Q: The target is the chromatin structure-remodeling complex protein BSH from Pentapetalae, possibly just one domain: MKPYPAWTSFKSPVKFRIPTAENIVPIRLDIEIDGQRYRDTFTWNPSDPDSEISMFAKRTVKDLKLPPPFVTQIAQSIQVNIVVVARNFCG

The starting antibody Fv, with VH and VL each numbered sequentially: VH: DVKLVESGGGLVKLGGSLKLSCAASGFEFRMFGMSWVRQTPEKRLELVATIRVAGLKTYHPDTMKGRFTISRDNAKNTLYLQMSSLKSEDTALYYCARRSGDPSIQAFYWGQGTTLTVSS VL: DVVMTQTPLSLPVSLGDPASISCRSSQSLLDYFGDTLLHWYLQKPGQSPKLLIYKASNRESGVPDKFSGSGSGTDFTLKISRVEAEDQGVYFCSQGLTELHTFGGGTKLEIK

Computed backbone of the complex, before any changes:
Amino acid sequence: MKPYPAWTSFKSPVKFRIPTAENIVPIRLDIEIDGQRYRDTFTWNPSDPDSEISMFAKRTVKDLKLPPPFVTQIAQSIQVNIVVVARNFCG
Amino acid sequence: DVKLVESGGGLVKLGGSLKLSCAASGFEFRMFGMSWVRQTPEKRLELVATIRVAGLKTYHPDTMKGRFTISRDNAKNTLYLQMSSLKSEDTALYYCARRSGDPSIQAFYWGQGTTLTVSS
Amino acid sequence: DVVMTQTPLSLPVSLGDPASISCRSSQSLLDYFGDTLLHWYLQKPGQSPKLLIYKASNRESGVPDKFSGSGSGTDFTLKISRVEAEDQGVYFCSQGLTELHTFGGGTKLEIK
């Protein structure tokens, strides 16, 4: 399993604080596969189950008419962003 | 060239409802986040609502939740704002705005605006 | 909410003189990924706002190099090296750090 997508705009800021009242993670995606590019920004509740990530990725790919490989890349990129933010909260 | 044309504004009584539309052209609409931003008579700019590229997530200020609903139809290249329970402070010029395609920027590109006037 | 404070509210300037506009945010605009999400817009009379400077210091395509932006964290400045009649209008700063973007109150620049 790759720790990151084939290419990613993910920059690893070590310290980031999210306001406790919101408890949400900012997500910024910039994914390119075989010449097709998907760019997006949104927020994610890290308490949501992992199945929500998979469903979100599938719906995004369907709504944007993107090729199927984007499903895995979007889901993985969201999961990576959540792990990095959770680590920074605990540090 | 990028073009955003708002429509549907007008005169509405207190407590009324109105739906704004924004016709988009010159770019691949489905690939961009969109927003509604209003300019009050005092000329202040206020974000009203934001919708991401796919429409699964929307964002509204707390003061507007429950009254305003942003939506999009990617097949028609059209952005909507459904407004209800209108108040006098909702009187403003409403702009359709496209978000930057580059997530690292997150700036606005603005349409021409459509005027909503709420009267008693 | 991120509060954006602009000064001055009104900026009368002689033709050909420089101008400077200040914008301060209630919190740092450095995002999680290391980008500073402060933007400047110009709204000319009778027109919609147009992007002038993005990410504090980058000129949008087609913007003359007499416009320059600087600053970081919470304190930002827009400078115009030589004001001309077509530069008149209201300048707004804004933050793109959160999904609920907020704007400064505007600075009206006019030739005196």
């Amino acid at each position: 399993m790759k720790p990151y997508p084939a290419w990613t705009s993910f920059k690893s800021p070590v310290k980031f604080r999210i306001p406790t009242a919101e408890n949400i993670v900012p997500i910024r995606l910039d994914i390119e596969i075989d010449g097709q590019r998907y760019r997006d920004t949104f927020t994610w509740n890290p308490s949501d189950p992992d199945s929500e990530i998979s469903m979100f990725a599938k719906r995004t790919v369907k709504d944007l008419k993107l090729p199927p490989p984007f499903v895995t890349q979007i889901a993985q990129s969201i999961q990576v962003n959540i792990v990095v933010v959770a680590r920074n909260f605990c540090g | 060239d990028v073009k955003l044309v708002e429509s549907g504004g007008g005169l509405v009584k207190l407590g009324g409802s109105l739906k704004l539309s924004c016709a988009a052209s010159g770019f691949e609409f489905r690939m961009f986040g969109m927003s509604w931003v209003r300019q009050t008579p005092e000329k202040r700019l206020e974000l009203v609502a934001t919708i991401r590229v796919a429409g699964l997530k929307t964002y509204h200020p707390d003061t507007m939740k429950g009254r305003f609903t942003i939506s999009r139809d990617n097949a028609k290249n059209t952005l909507y704002l459904q407004m209800s329970s209108l108040k006098s402070e909702d009187t403003a010029l409403y702009y359709c705005a496209r978000r930057s395609g580059d997530p690292s920027i997150q700036a606005f590109y603005w349409g021409q605006g459509t005027t909503l006037t709420v009267s008693s | 909410d991120v509060v954006m404070t602009q000064t001055p509210l009104s900026l009368p300037v002689s033709l050909g003189d420089p101008a400077s506009i200040s914008c301060r945010s209630s919190q740092s605009l450095l995002d999680y990924f290391g980008d500073t999400l402060l933007h400047w817009y110009l709204q000319k009379p009778g027109q919609s706002p147009k992007l002038l400077i993005y990410k504090a210091s980058n000129r949008e395509s087609g913007v003359p190099d007499k416009f320059s932006g600087s600053g970081s964290g919470t304190d930002f400045t827009l400078k115009i090296s030589r004001v001309e009649a077509e530069d008149q209008g209201v300048y707004f700063c804004s933050q793109g750090l959160t999904e609920l973007h907020t704007f400064g109150g505007g600075t009206k620049l006019e030739i005196k």

A: All structures here are computed, and every outcome rests on predicted interface scores rather than measured affinity.

Q: What happens with tyrosine in place of VL Phe33, in CDR-L1?

A: The swap is predicted to strengthen binding. Phenylalanine lies against target Lys11 and Arg28. Tyrosine stays against Arg28 and hydrogen-bonds to its backbone and to target Asn81, so the added hydroxyl probably helps. This variant becomes the reference.

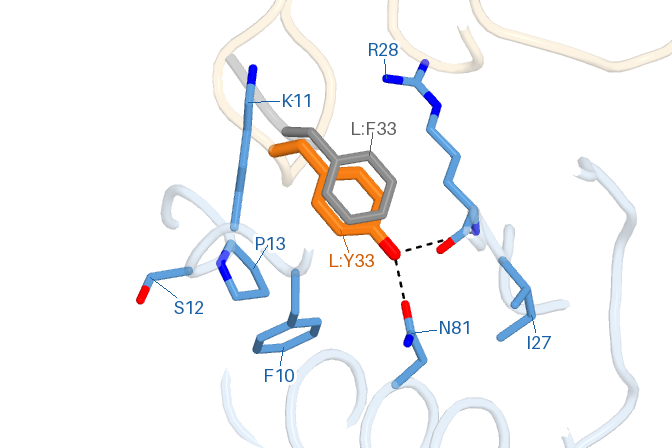
Tyrosine (orange) in place of VL Phe33 (gray), with target residues including Lys11, Arg28 and Asn81 in blue. Here and below, any dashes link polar atoms that lie close in one sampled model; a bond that most other predictions lack is treated as absent in the text.

Q: And methionine in place of VH Arg30, in CDR-H1?

A: It scores about level with the reference, which stays. Methionine still touches target Leu64 but lacks arginine's hydrogen bond to that backbone, suggesting the bond is dispensable.

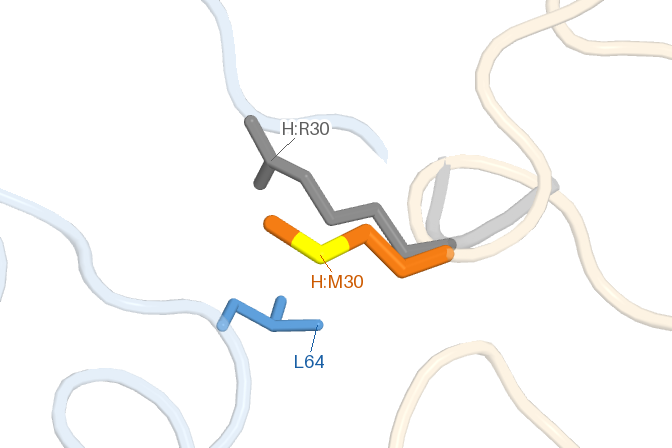
Methionine in place of VH Arg30, with target Leu64.

Q: What about asparagine in place of VH Arg52, in CDR-H2?

A: It is inferior by the score and is set aside. Arginine forms a salt bridge with target Asp40, touches Phe56 and hydrogen-bonds to Thr60. The variant docks differently, with asparagine bonding to the backbone of target Pro46 and Asp48. Because the whole pose changes, no single lost contact can be blamed.

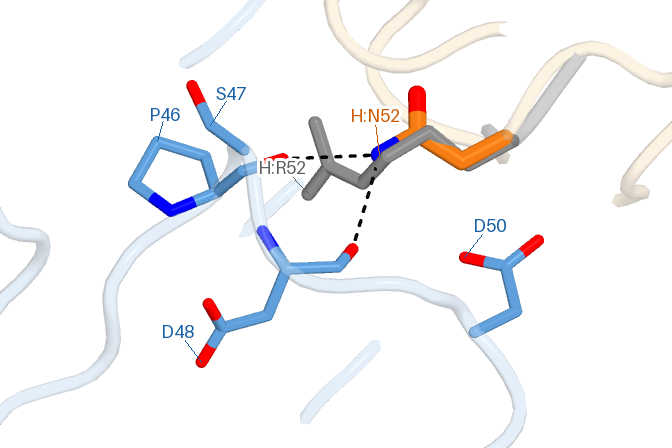
Asparagine in place of VH Arg52 near target Pro46 and Asp48, with the old binder laid onto the new pose.

Q: How does glutamine in place of VH Gly101, in CDR-H3, fare?

A: The score hardly moves, and glycine stays. Its backbone hydrogen bond to target Arg39 gives way to glutamine resting against and bonding to the same residue, apparently an even trade.

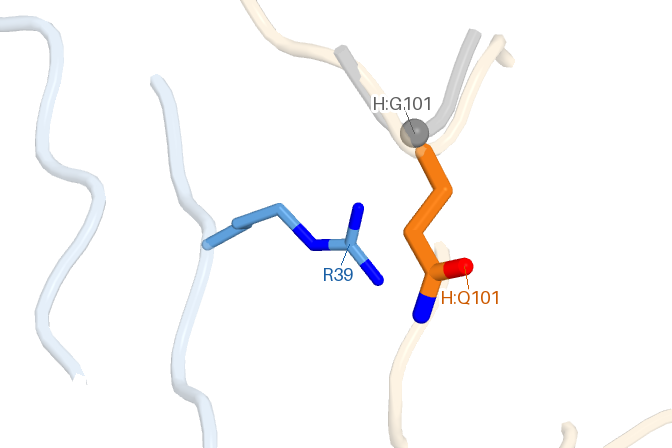
Glutamine in place of VH Gly101, with target Arg39.

Q: Take isoleucine in place of VH Arg30, serine in place of VH Arg52 and phenylalanine in place of VL Tyr33.

A: This variant scores below the reference and is dropped. Isoleucine touches target Leu64 without the backbone bond, serine only grazes Asp40 and Thr41, and phenylalanine loses tyrosine's bonds to Arg28 and Asn81. Undoing the tyrosine gain may contribute, but the effects cannot be separated.

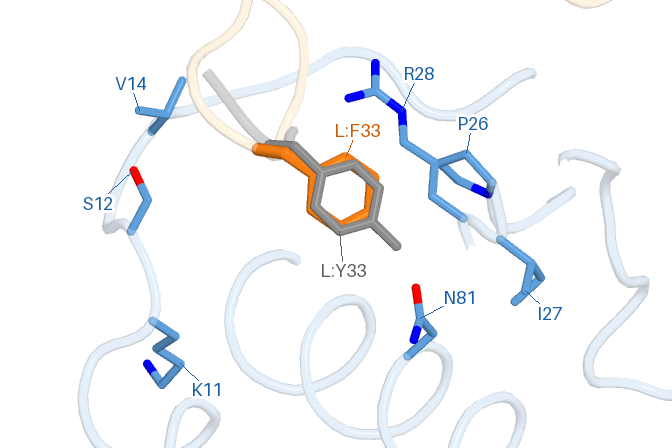
Phenylalanine in place of VL Tyr33, with target Lys11, Arg28 and Asn81.

Q: What of serine in place of VH Ala54, isoleucine in place of VH Gln106 and asparagine in place of VL Tyr33?

A: Together they are computed to be highly unfavorable, so the reference holds. The original residues meet target Asp63 and Leu64, Thr41, and Arg28 and Asn81, respectively. No reliable docking emerges for the variant, leaving the cause unresolved.

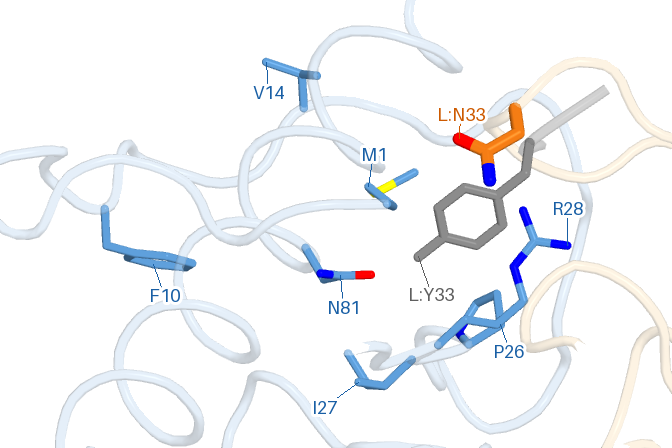
Asparagine in place of VL Tyr33, with target Pro26, Arg28 and Asn81.

Q: And isoleucine in place of VH Lys57, in CDR-H2?

A: It is expected to be a weaker binder, and lysine stays. Lysine runs along target Phe42, Trp44 and Phe56 and bonds to the backbone of Thr43, whereas isoleucine reaches only Phe56. A long, flexible chain seems to cover this aromatic patch better than a short, branched one.

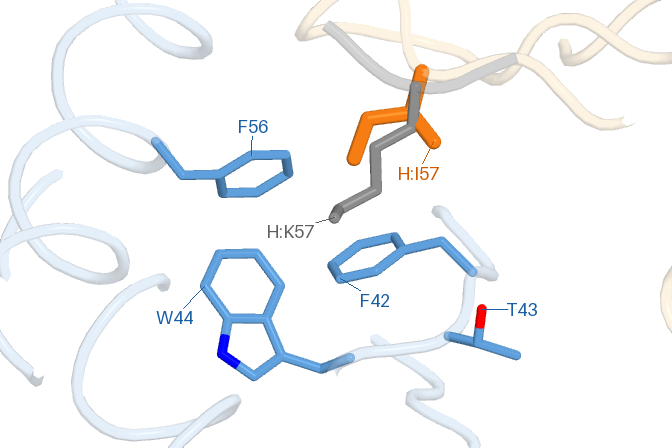
Isoleucine in place of VH Lys57, with target Phe42, Thr43, Trp44 and Phe56.

Q: Consider aspartate in place of VH Pro103, tryptophan in place of VL Asp31 and valine in place of VL Tyr32.

A: The variant is far inferior by the score and is discarded. In the reference, Pro103 meets target Arg28 and Arg39, Asp31 pairs with Arg28's charge, and Tyr32 covers Phe16, Ile18, Pro26 and Val85. Losing a salt bridge and an aromatic ring could both matter, but the variant's placement is too uncertain to tell.

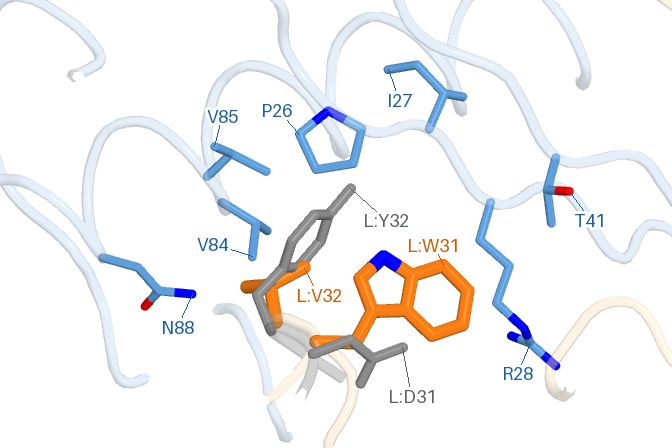
Valine in place of VL Tyr32 and tryptophan in place of VL Asp31, with target Pro26, Arg28 and Val85.

Q: What about glycine in place of VH Arg30, proline in place of VH Ser104 and phenylalanine in place of VL Tyr33?

A: They are predicted to weaken binding greatly, and none is kept. Arg30's side chain at target Leu64 disappears, as does Tyr33's hydroxyl. Ser104 only brushes target Arg28, though proline could reshape CDR-H3. With no trustworthy pose, these explanations remain guesses.

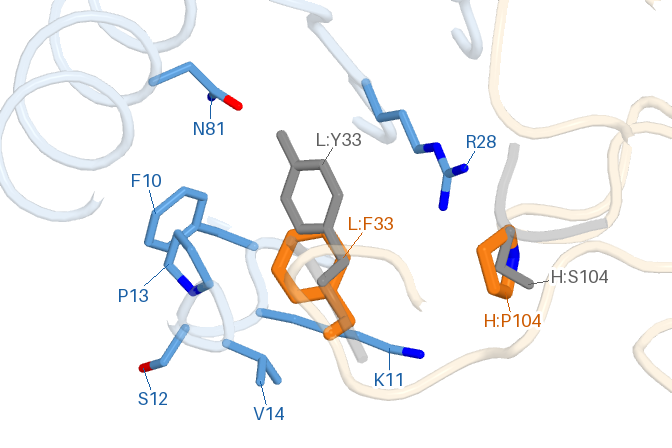
Phenylalanine in place of VL Tyr33 and proline in place of VH Ser104 near target Arg28 and Asn81, with the variant laid onto the earlier pose.

Q: How does lysine in place of VH Arg30 compare?

A: It is superior by the score and becomes the reference. Both residues lie against target Leu64 and bond to its backbone, so the contacts do not explain the gain.

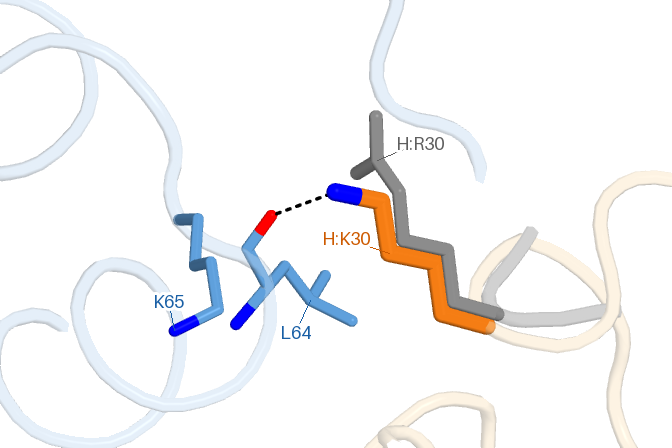
Lysine in place of VH Arg30, with target Leu64 and Lys65.

Q: And asparagine in place of VH Tyr59, in CDR-H2?

A: It scores far below the reference, so tyrosine stays. Tyrosine rests against target Thr43 and hydrogen-bonds to both its backbone and side chain. Asparagine makes no lasting contact, probably because it is too short to reach this strand.

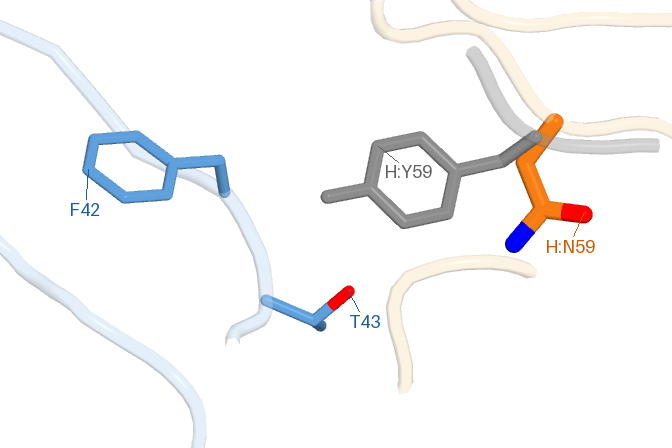
Asparagine in place of VH Tyr59, with target Phe42 and Thr43.

Q: Take arginine in place of VH Lys30, asparagine in place of VH Arg52 and phenylalanine in place of VL Tyr33.

A: This is expected to be a much weaker binder and is dropped. The Fv leaves its pose: Arg30 trades target Leu64 for Val83, near the like-charged Arg87; Asn52 trades Asp40 for Pro46 and Asp48; and Phe33 moves from Arg28 to Met55, Lys58, Arg59 and Lys62. Asn52 also shifts the pose alone, making it a suspect, although two earlier gains are reversed too.

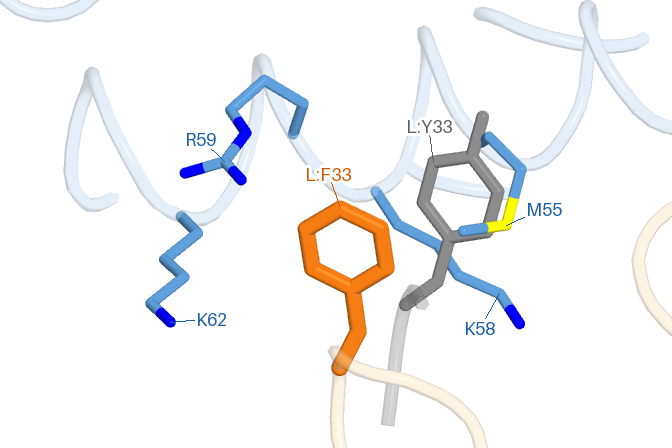
Phenylalanine in place of VL Tyr33 near target Met55, Lys58, Arg59 and Lys62, with the old binder laid onto the new pose.

Q: What does serine in place of VH Arg52 do alone?

A: It is computed to be favorable and becomes the reference. Arginine's contacts with target Asp40, Phe56 and Thr60 go, and serine merely skims Asp40 and Thr41. However, the backbone of VH Val53 now bonds to Asp40, and VH Ala54 reaches Thr60. Serine may let the loop settle closer, though asparagine's result shows that shortening alone is not enough. The salt bridge appears unnecessary, and serine may not be the problem in its earlier combination.

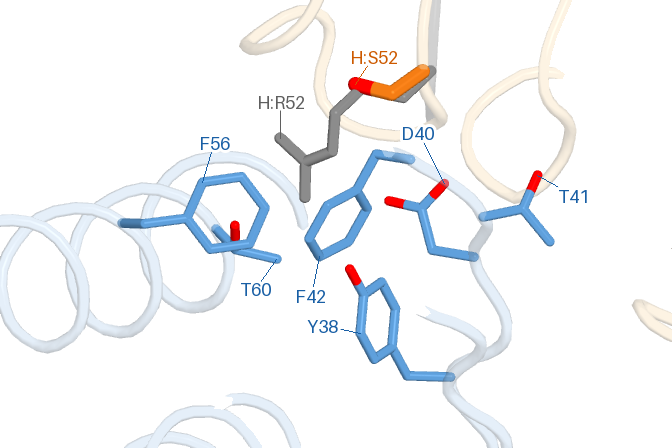
Serine in place of VH Arg52, with target Asp40, Thr41, Phe56 and Thr60.

Q: And tyrosine in place of VH Val53?

A: It is predicted to weaken binding sharply, so valine stays. Valine nestles among target Tyr38, Asp40 and Leu64, its backbone bonded to Asp40. The variant finds no dependable pose, perhaps because a large, rigid ring does not fit there.

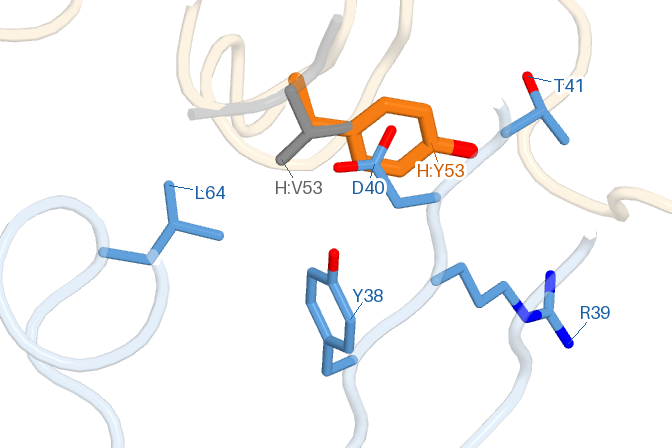
Tyrosine in place of VH Val53, with target Tyr38, Asp40 and Leu64.

Q: What of alanine in place of VH Leu56, arginine in place of VH Gly101 and phenylalanine in place of VL Leu37?

A: The combination scores far below the reference and is left behind. Alanine keeps leucine's contact with target Phe56 but loses Arg59. Arginine retains the backbone bond to target Arg39 while putting a positive charge beside it. VL position 37 only grazes target Arg28 either way. Lost packing and repulsion are both plausible, and neither is isolated.

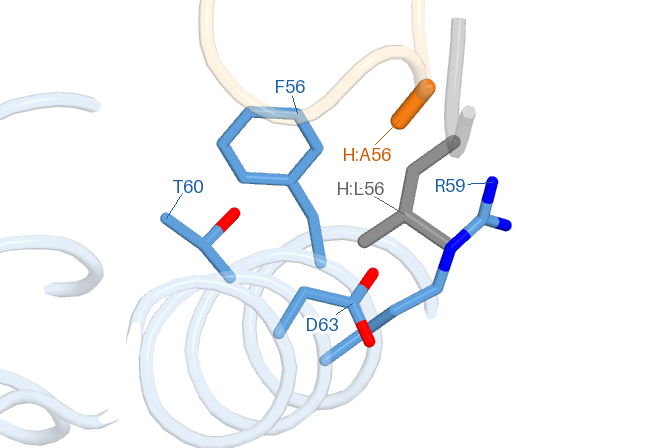
Alanine in place of VH Leu56, with target Phe56 and Arg59.

Q: How about valine in place of VH Ala54?

A: It is computed to be unfavorable, and alanine remains. Valine keeps the contacts with target Thr60 and Leu64 and adds Asp63. That extra contact brings no benefit, possibly because a branched side chain crowds this helix.

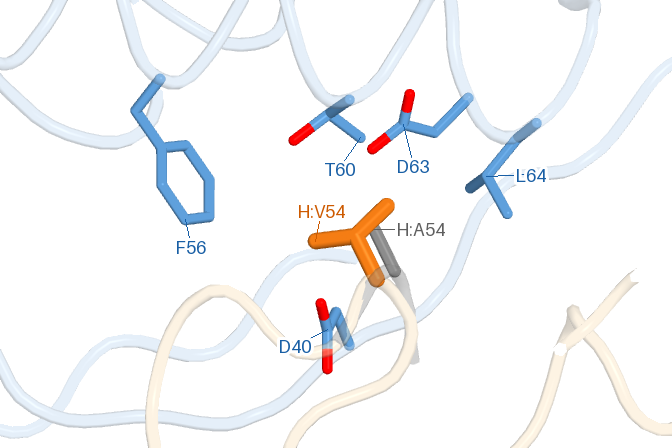
Valine in place of VH Ala54, with target Thr60, Asp63 and Leu64.

Q: Consider leucine in place of VH Val53, valine in place of VH Pro103 and leucine in place of VL Glu99.

A: This variant is expected to be a stronger binder and becomes the reference. Leu53 preserves the contacts with target Tyr38, Asp40 and Leu64. Val103 still meets target Arg28 and Arg39 and adds a backbone bond to Arg28, helped perhaps by the amide hydrogen that proline lacks. In CDR-L3, Leu99 sits against target Thr41 and Phe42, which glutamate scarcely reaches. VH framework Asn74 also gains a bond to target Asp63, while VL Asp35 loses its salt bridge to Arg28. No single swap can take the credit.

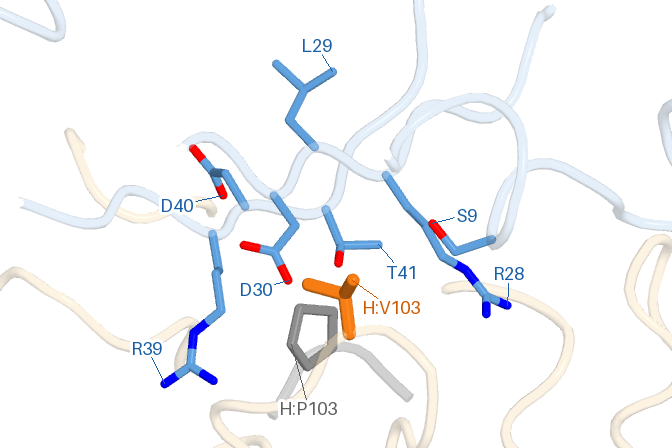
Valine in place of VH Pro103, with target Arg28 and Arg39.

Q: And leucine in place of VH Gly101?

A: It is about equal by the score, so glycine stays. Leucine lies against target Arg39 but loses the backbone bond, seemingly another even exchange.

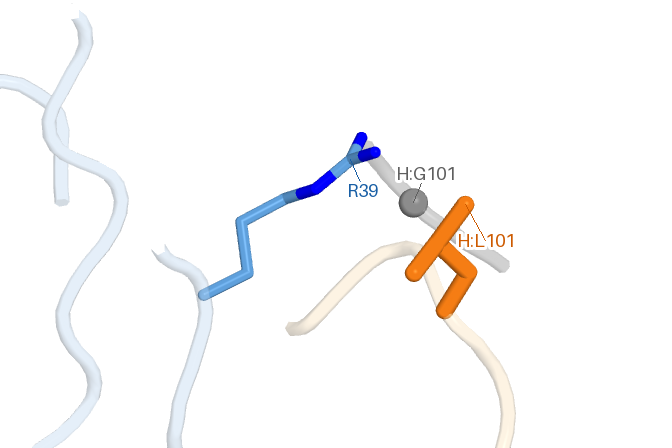
Leucine in place of VH Gly101, with target Arg39.

Q: Which design is best overall?

A: The one carrying VH Lys30, Ser52, Leu53 and Val103 with VL Tyr33 and Leu99. It scores far above the start, and its interface is predicted with confidence: VH: DVKLVESGGGLVKLGGSLKLSCAASGFEFKMFGMSWVRQTPEKRLELVATISLAGLKTYHPDTMKGRFTISRDNAKNTLYLQMSSLKSEDTALYYCARRSGDVSIQAFYWGQGTTLTVSS VL: DVVMTQTPLSLPVSLGDPASISCRSSQSLLDYYGDTLLHWYLQKPGQSPKLLIYKASNRESGVPDKFSGSGSGTDFTLKISRVEAEDQGVYFCSQGLTLLHTFGGGTKLEIK

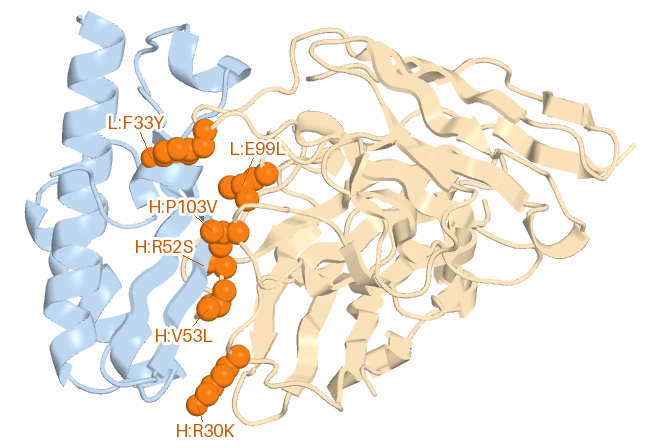
The final complex, with the target pale blue, the binder pale orange and side chains that differ from the start as orange spheres.

Q: What does this target want from a binder?

A: The predictions favor close coverage of the target's strand from Tyr38 to Trp44 and the helix from Phe56 to Leu64, largely by CDR-H2. In VH, that means Tyr59 bonding to target Thr43, long Lys57 across the aromatic patch, and small Ser52 and Ala54 flanking an aliphatic residue at 53 whose backbone bonds to target Asp40. VH Leu56 and Lys30 cover the helix.

Target Arg28 and Arg39 are met by backbone bonds from VH Val103 and Gly101, with VL Asp31 supplying a salt bridge to Arg28. VL Leu99 adds nonpolar contact at target Phe42. Tyrosine is preferred at VL 33, although in the final model it lies against target Ser9, so its early hydrogen bonds are less certain. VH 101 tolerates glutamine or leucine.

The predictions disfavor asparagine at VH 52 or 59, tyrosine at VH 53, valine at VH 54 and isoleucine at VH 57. A positive charge beside target Arg39 is also suspect, though it appears only alongside other swaps.